A nanobody against the strand surface of archaeal elongation factor 1-beta

The chemical problem at this site was how to grip a stretch of β-strand that mixes aromatic rings with positive charge. The target, elongation factor 1-beta from a Candidatus Bathyarchaeota archaeon, presented Y45 and Y47 between R43 on one side and R48 and R49 on the other. A partner had to accommodate those side chains along with the strand's polar backbone.

Target sequence: MRILGGICMGRVMATIRVFPSTTEEDLNLLVESIDAKLPSEARLYTYRREPIAFGIEALILEVIVPEETMGEVLDRVEEAIRSVEGVSEVEVILTRRV

Starting nanobody: QVQLVESGGGSVQAGGSLRLSCAASGSISSFNVMGWFRQAPGKEREGVAALGTLLGDTYYANSVKGRFTVSLDNAKNTVYLQMNSLKPEDTALYYCAANKRAVSIDYWTSNYEYWGQGTQVTVSA

Modelled complex:
């Protein structure tokens, strides 16, 4: 992390795939539930739907976390998402600086 | 509590320019996204331009790309829509909107939480 003028500016965008428990899950409501449970250091920035198979979609979340604490915060993000009713699986696909 | 107030609408001939402003009563940093929508008579409201407040990324409807620019002035708590090369089909009531929570990547399919009252733009042939 680079400090300039005493301000830490490092940020990482994590791309996270979320598999819903059933094909009947309302993905917009699932996103709202997920957003409500994220740790305060994390920020859900955008999301989209990804077709997986016949009639089944996953959520792709773009979540911003501090670079300095990325490992700890992402672990808590995954734990928070897994705790949401209607979530089956969670996987971090990639991370990149933003 | 949070209020969005648009200004800058008016009448202009085709090919002209206008700049719309949207002043926020609360801190813009509290929003995840701000955007502009428009509604012409007899048509559904459509997205025009949007800006993610943290990264400054922008998204535009295909019909306005290259002609419209959305921008943010954090110091003035204001979002702008610069409209160049205006066409009669741009005639509409233009609304500023904001959302504290994330929206879908296309910026249009999510409901926005906060809306202004709109400012009229009329483009004559």
């Amino acid at each position: 992390m680079r400090i300039l003028g005493g301000i830490c500016m490092g940020r990482v965008m994590a791309t996270i795939r979320v598999f819903p428990s059933t094909t009947e899950e309302d993905l917009n409501l699932l996103v709202e539930s997920i957003d409500a449970k994220l740790p305060s250091e994390a920020r859900l920035y955008t999301y989209r739907r990804e077709p997986i198979a016949f009639g089944i979609e996953a959520l792709i979340l773009e979540v911003i976390v501090p670079e300095e604490t990325m490992g700890e915060v992402l672990d808590r993000v995954e734990e928070a998402i897994r705790s949401v009713e209607g979530v089956s699986e969670v996987e971090v696909i990639l991370t990149r600086r933003v | 509590q949070v209020q969005l107030v648009e200004s800058g609408g008016g009448s202009v001939q085709a090919g002209g320019s206008l700049r719309l402003s949207c002043a926020a009563s609360g801190s813009i940093s509290s929003f995840n996204v701000m955007g502009w929508f428009r509604q012409a008579p007899g048509k559904e409201r459509e997205g025009v331009a949007a800006l993610g407040t943290l990264l400054g990324d922008t998204y535009y409807a295909n019909s306005v790309k290259g002609r419209f620019t959305v921008s943010l002035d954090n110091a003035k708590n204001t979002v702008y829509l610069q409209m160049n090369s205006l066409k009669p089909e741009d005639t509409a009531l233009y609304y500023c909107a904001a959302n504290k929570r994330a929206v879908s990547i296309d910026y249009w399919t999510s409901n926005y939480e906060y809306w202004g009252q709109g400012t009229q733009v009329t483009v004559s042939a």

Residues are numbered sequentially along each chain, with no antibody scheme. All structures and binding effects here are computed estimates that experiments would have to confirm. Each step changed the parent sequence, meaning the best design up to that point.

The first step was N32->W in CDR1: a worse binder, by prediction. The asparagine had hydrogen-bonded to the target's R43 and to the backbone of Y45. Tryptophan lay against both residues but made neither bond, suggesting that extra surface was a poor exchange for a well-placed amide.

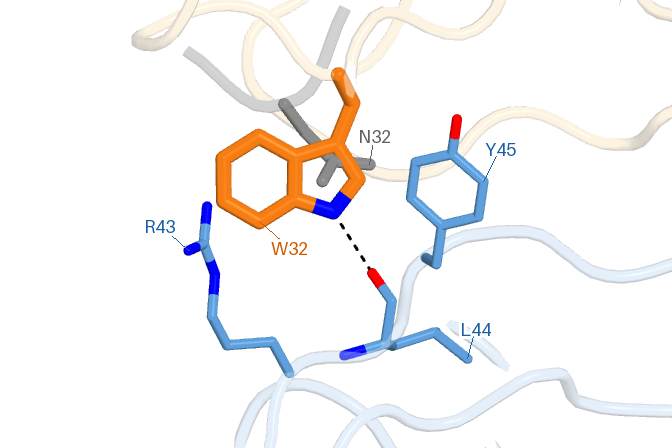
N32->W beside the target's R43, L44 and Y45, with the old side chain gray, the new one orange and target residues blue. Only one of the repeated predictions is pictured each time, with dashes for its possible hydrogen bonds; the text counts only contacts that most of the models share.

In this binder, L55->M in CDR2 with S104->T in CDR3 sharply reduced predicted binding. The leucine had rested on the target's Y45 and bonded to it through its backbone, while the serine lay against Y47. The variant could not be placed reliably on the target, so there were no new contacts to interpret, and neither change could be singled out.

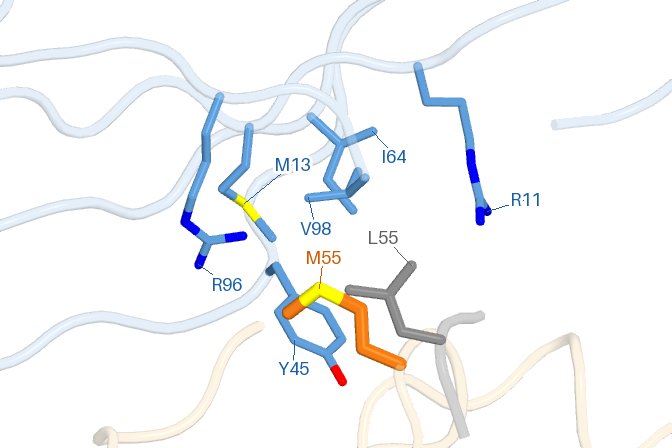
L55->M with the target's R11, M13, Y45, I64, R96 and V98.

If the binder took on I105->S in CDR3, its modelled engagement was preserved. Serine gave up the isoleucine's packing on the target's T46 and R48 but kept the main-chain hydrogen bond with Y47. That bond may have mattered more than the side chain, although new contacts elsewhere could have compensated. The parent sequence stayed as it was.

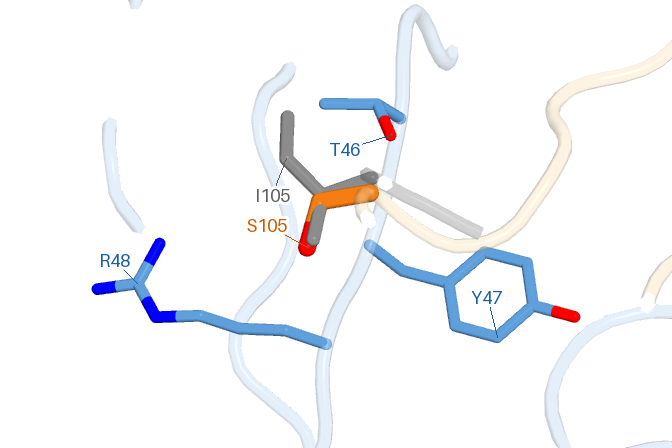
I105->S with the target's T46, Y47 and R48.

Next came V103->F in CDR3: a far better predicted binder. Valine had only grazed the target's Y45, T46 and Y47. Phenylalanine packed against Y45 and T46, and its backbone paired with those of Y45 and Y47, as neighboring strands do in a sheet. The ring probably helped seat the loop along the target strand. In CDR1, the backbones of S29 and S30 also gained bonds to the target's R43. This became the parent sequence.

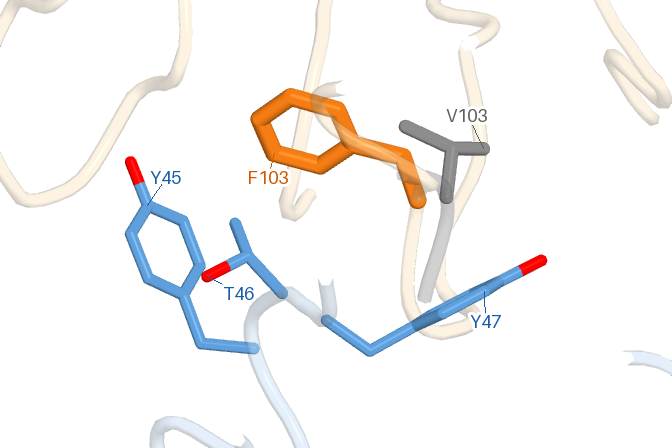
V103->F with the target's Y45, T46 and Y47.

Combining S29->D in CDR1 with F103->W reduced predicted binding. The aspartate kept the backbone bond to the target's R43 and added a salt bridge with R11, while tryptophan reproduced the phenylalanine's pairing and packing. These contacts did not explain the decline, and either change could have caused it.

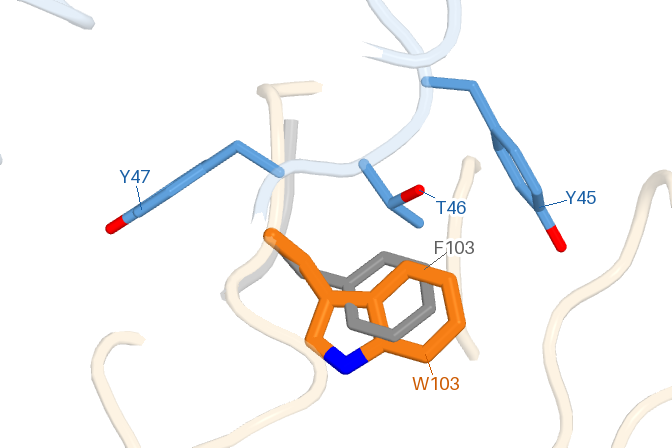
F103->W with the target's Y45, T46 and Y47.

With S30->T in CDR1, engagement was expected to hold steady. The serine's backbone bond to the target's R43 gave way to a glancing contact, so that bond seemed dispensable. The change was not kept.

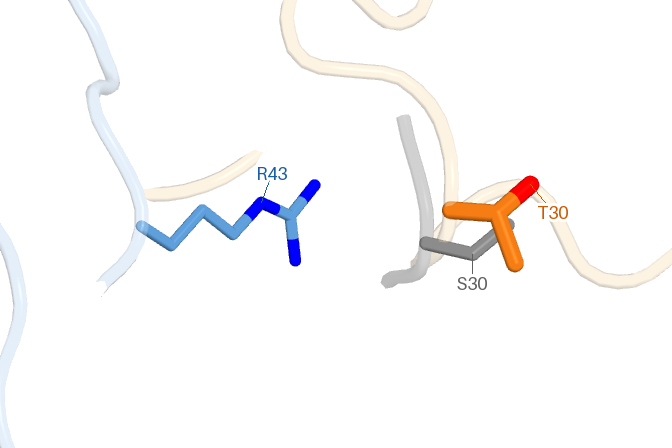
S30->T with the target's R43.

The following step paired L54->I in CDR2 with K in place of CDR3's arginine, R101->K: a better binder in the model. Isoleucine kept the leucine's packing on the target's Y45 and I64 and its backbone bond to Y45, but traded contact with R43 for M13, a more natural partner for a hydrocarbon side chain. Position 101 stayed marginal, brushing the target's D35 before and Y45 afterward. The hydrophobic fit was a plausible explanation, but neither change was tested alone. Both entered the parent sequence.

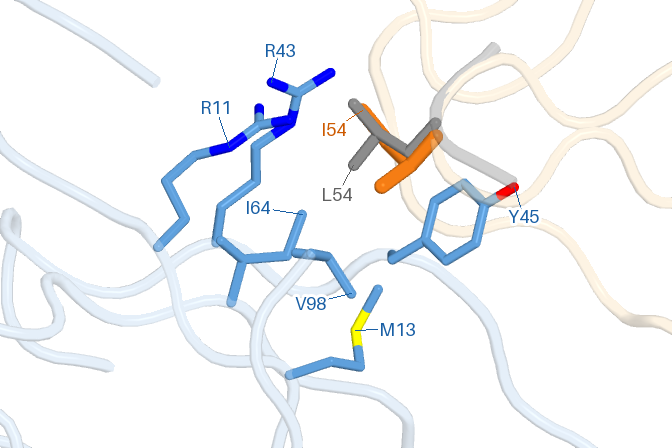
L54->I with the target's R11, M13, R43, Y45, I64 and V98.

In that background, K101->I with F103->I greatly reduced predicted binding. At 101, the lysine's faint contact with the target's Y45 was replaced by packing on D35, a charged group poorly suited to isoleucine. At 103, the backbone bond with Y47 survived, but the one with Y45 disappeared, as did packing on Y45 and T46. Either change may have contributed.

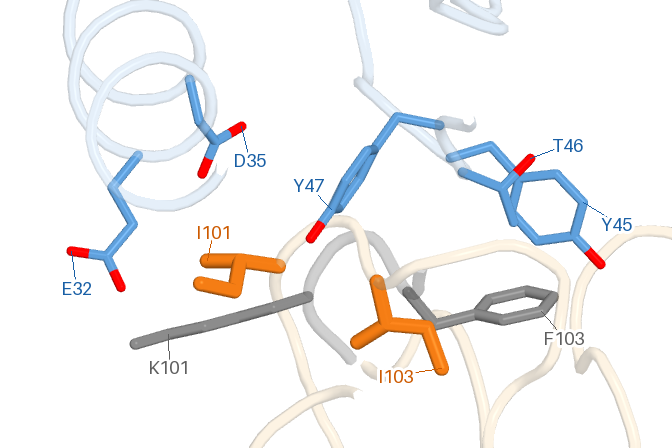
F103->I and K101->I with the target's E32, D35, Y45, T46 and Y47.

If the binder took on D57->S in CDR2 and F103->L, its computed engagement was severely impaired. The shorter serine lost the aspartate's hydrogen bond to the target's Y45 and found no lasting replacement. Leucine at 103 kept only the backbone bond with Y47, just as isoleucine had, and the binder's D106 let go of the target's R48 and R49. The repeated pattern suggested that an aromatic ring supported the strand pairing, though both aliphatic replacements came with a second change.

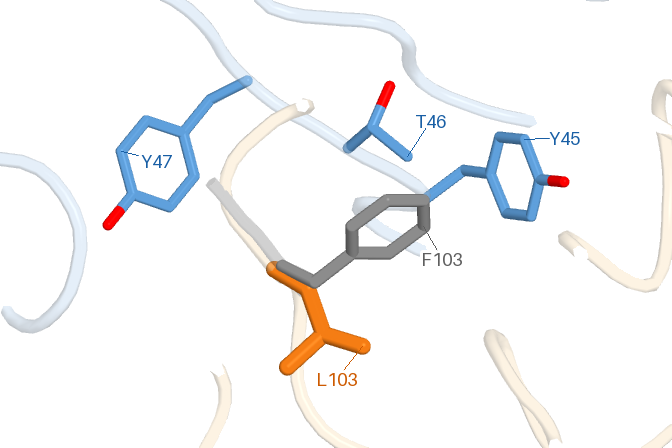
F103->L with the target's Y45, T46 and Y47.

Then came S29->G: no real change in predicted binding. This position bonded to the target's R43 through its backbone, which glycine could do as well as serine. The parent sequence kept its serine.

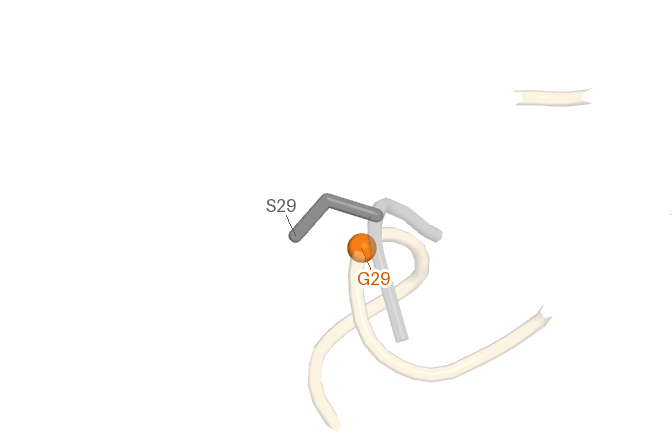
S29->G, with no target residue near enough to be drawn.

In this binder, G52->L in CDR2 did not appreciably alter modelled binding. Glycine had scarcely reached the target's Y45, whereas leucine packed on T46. The backbones of the binder's N32 and T53 gained bonds to Y45, but D57 lost its bond there and I54 left the target's I64. Gains and losses apparently balanced, and glycine stayed.

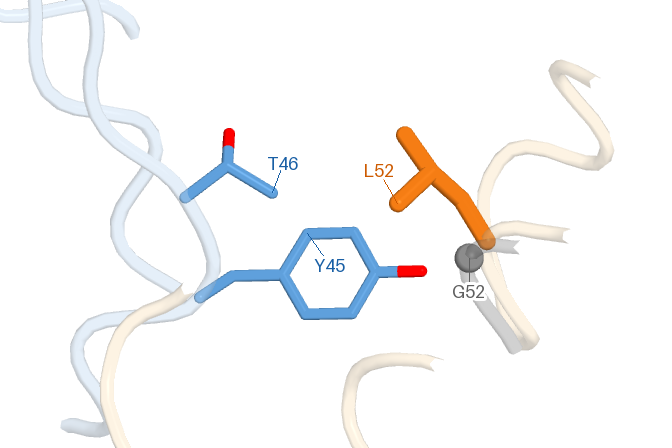
G52->L with the target's Y45 and T46.

With I54->P, engagement was predicted to be impaired. Proline still lay against the target's Y45 and I64, but lost M13, and its backbone bond went to R11 instead of Y45. The neighboring L55 of the binder also lost its backbone bond to Y45. Proline has no amide hydrogen and restricts the chain, which probably disturbed the way CDR2 met the tyrosine.

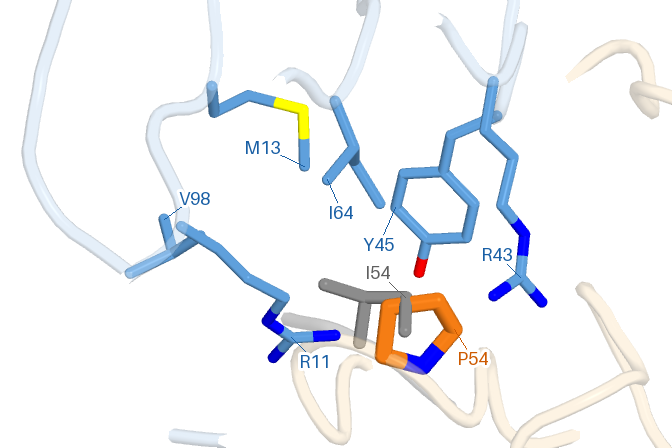
I54->P with the target's R11, M13, R43, Y45, I64 and V98.

The next step was A102->L in CDR3: a far worse predicted binder. Alanine had sat against the target's L44 and Y47. Leucine kept those contacts and reached V31 and E32 on the helix, but the binder's F103 lost both its packing and its backbone bond with Y45. The added bulk likely levered the loop away from the strand, so touching more of the target did not make a better fit.

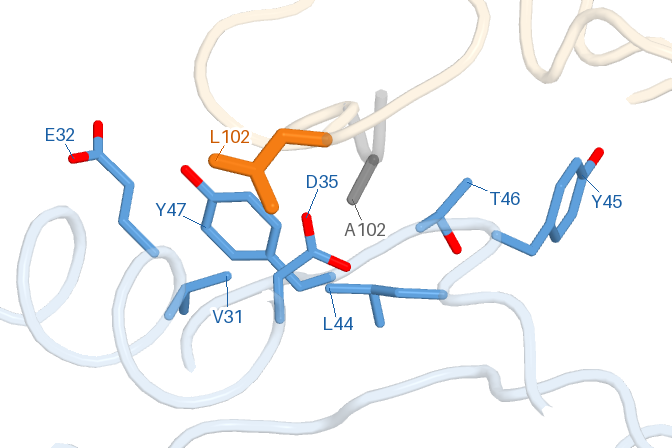
A102->L with the target's V31, E32, D35, L44, Y45, T46 and Y47.

In this binder, S104->D boosted predicted binding. Serine had simply rested on the target's Y47. Aspartate stayed there, added a hydrogen bond to it and formed a salt bridge with R49. The binder's D106 and Y107 also gained a salt bridge and packing, respectively, with that arginine. Matching the charge at this basic end of the strand apparently outweighed the loss of F103's packing on the target's Y45. The change joined the parent sequence.

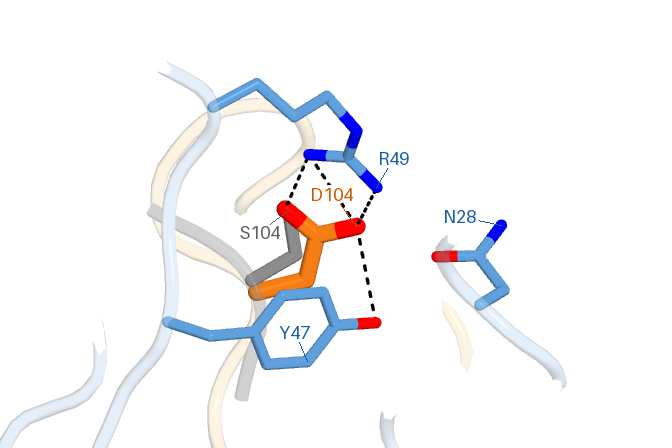
S104->D with the target's N28, Y47 and R49.

If the binder took on L55->V, its engagement was expected to be preserved. Valine no longer reached the target's M13 and R96, but retained the packing and backbone bond at Y45, which seemed to be this position's main job. Leucine remained in the parent sequence.

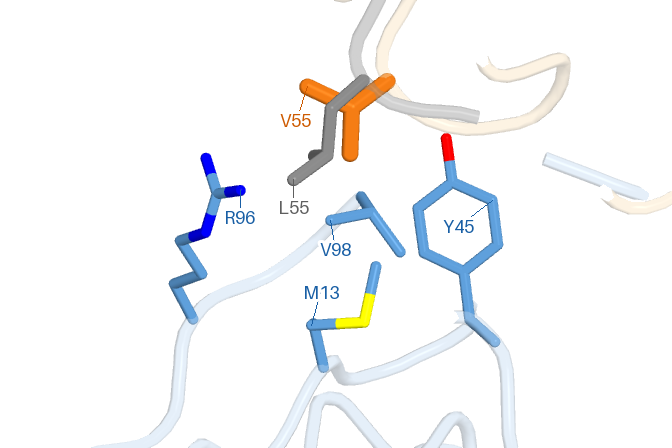
L55->V with the target's M13, Y45, R96 and V98.

Next was F31->L in CDR1: essentially no change in computed binding. Both residues bonded to the target's R43 through the backbone, so the ring appeared to add little. The change was not carried forward.

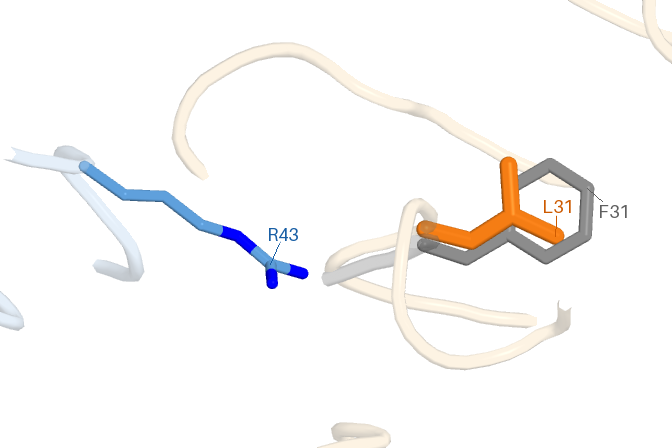
F31->L with the target's R43.

Introducing I105->P reduced predicted binding. Proline kept the packing on the target's T46 and R48 but lost the main-chain bond with Y47, and the binder's D104 lost its hydrogen bond to Y47 and its salt bridge with R49. Serine had done the reverse in an earlier parent sequence, shedding the packing and keeping the bond at no evident cost. Together they pointed to the backbone as the important part of this residue.

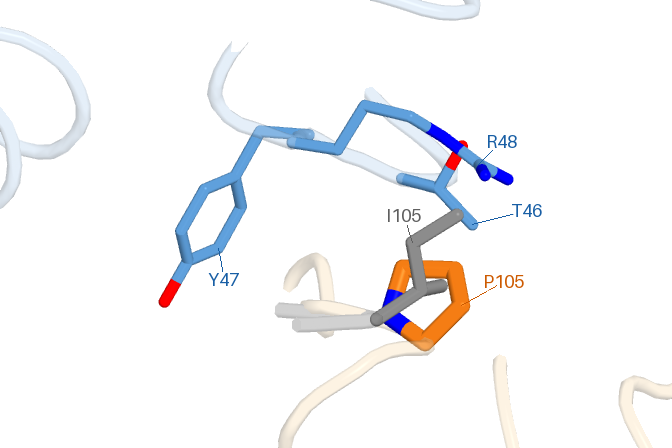
I105->P with the target's T46, Y47 and R48.

With G52->R, modelled engagement was again about that of the parent sequence. Arginine filled the space beside the glycine, packing on the target's Y45 and T46 and hydrogen-bonding to T46. As with leucine, however, the binder's D57 lost its bond to Y45 and I54 lost contact with I64. A large residue here seemed to rearrange contacts without net benefit, and it was not kept.

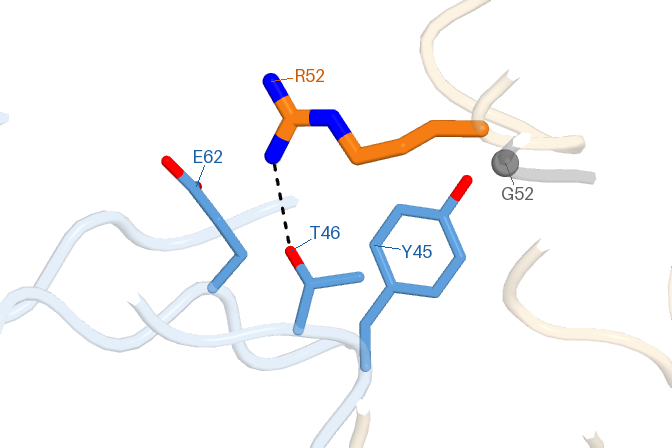
G52->R with the target's Y45, T46 and E62.

The best design overall carried L54->I, R101->K, V103->F and S104->D. It was predicted to bind far better than the starting nanobody, with a confidently modelled interface.

Final sequence: QVQLVESGGGSVQAGGSLRLSCAASGSISSFNVMGWFRQAPGKEREGVAALGTILGDTYYANSVKGRFTVSLDNAKNTVYLQMNSLKPEDTALYYCAANKKAFDIDYWTSNYEYWGQGTQVTVSA

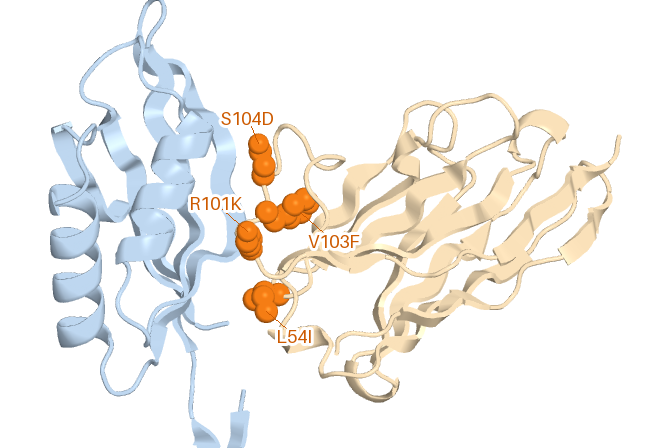
The final complex, with the target pale blue, the binder pale orange and side chains that differ from the start as orange spheres.

For this target, the predictions favored a CDR3 that paired its backbone with the strand at Y45 and Y47, through binder positions 103 and 105. That arrangement did best with a small alanine at 102, phenylalanine at 103 and a residue at 105 that kept its amide hydrogen. Aspartate at 104, alongside the binder's D106, complemented the target's R49. In CDR2, the favored design placed branched hydrophobic side chains at 54 and 55 against the target's Y45 and M13. In CDR1, it kept the hydrogen-bonding asparagine at 32, while positions 29 to 31, which worked mainly through their backbones, tolerated the single changes tried.

The predictions argued against bulk at binder positions 32 and 102, proline at 54 or 105 and, less certainly, aliphatic replacements for F103. They favored side chains that added packing or matched charge while leaving the backbone hydrogen bonds to the target strand intact.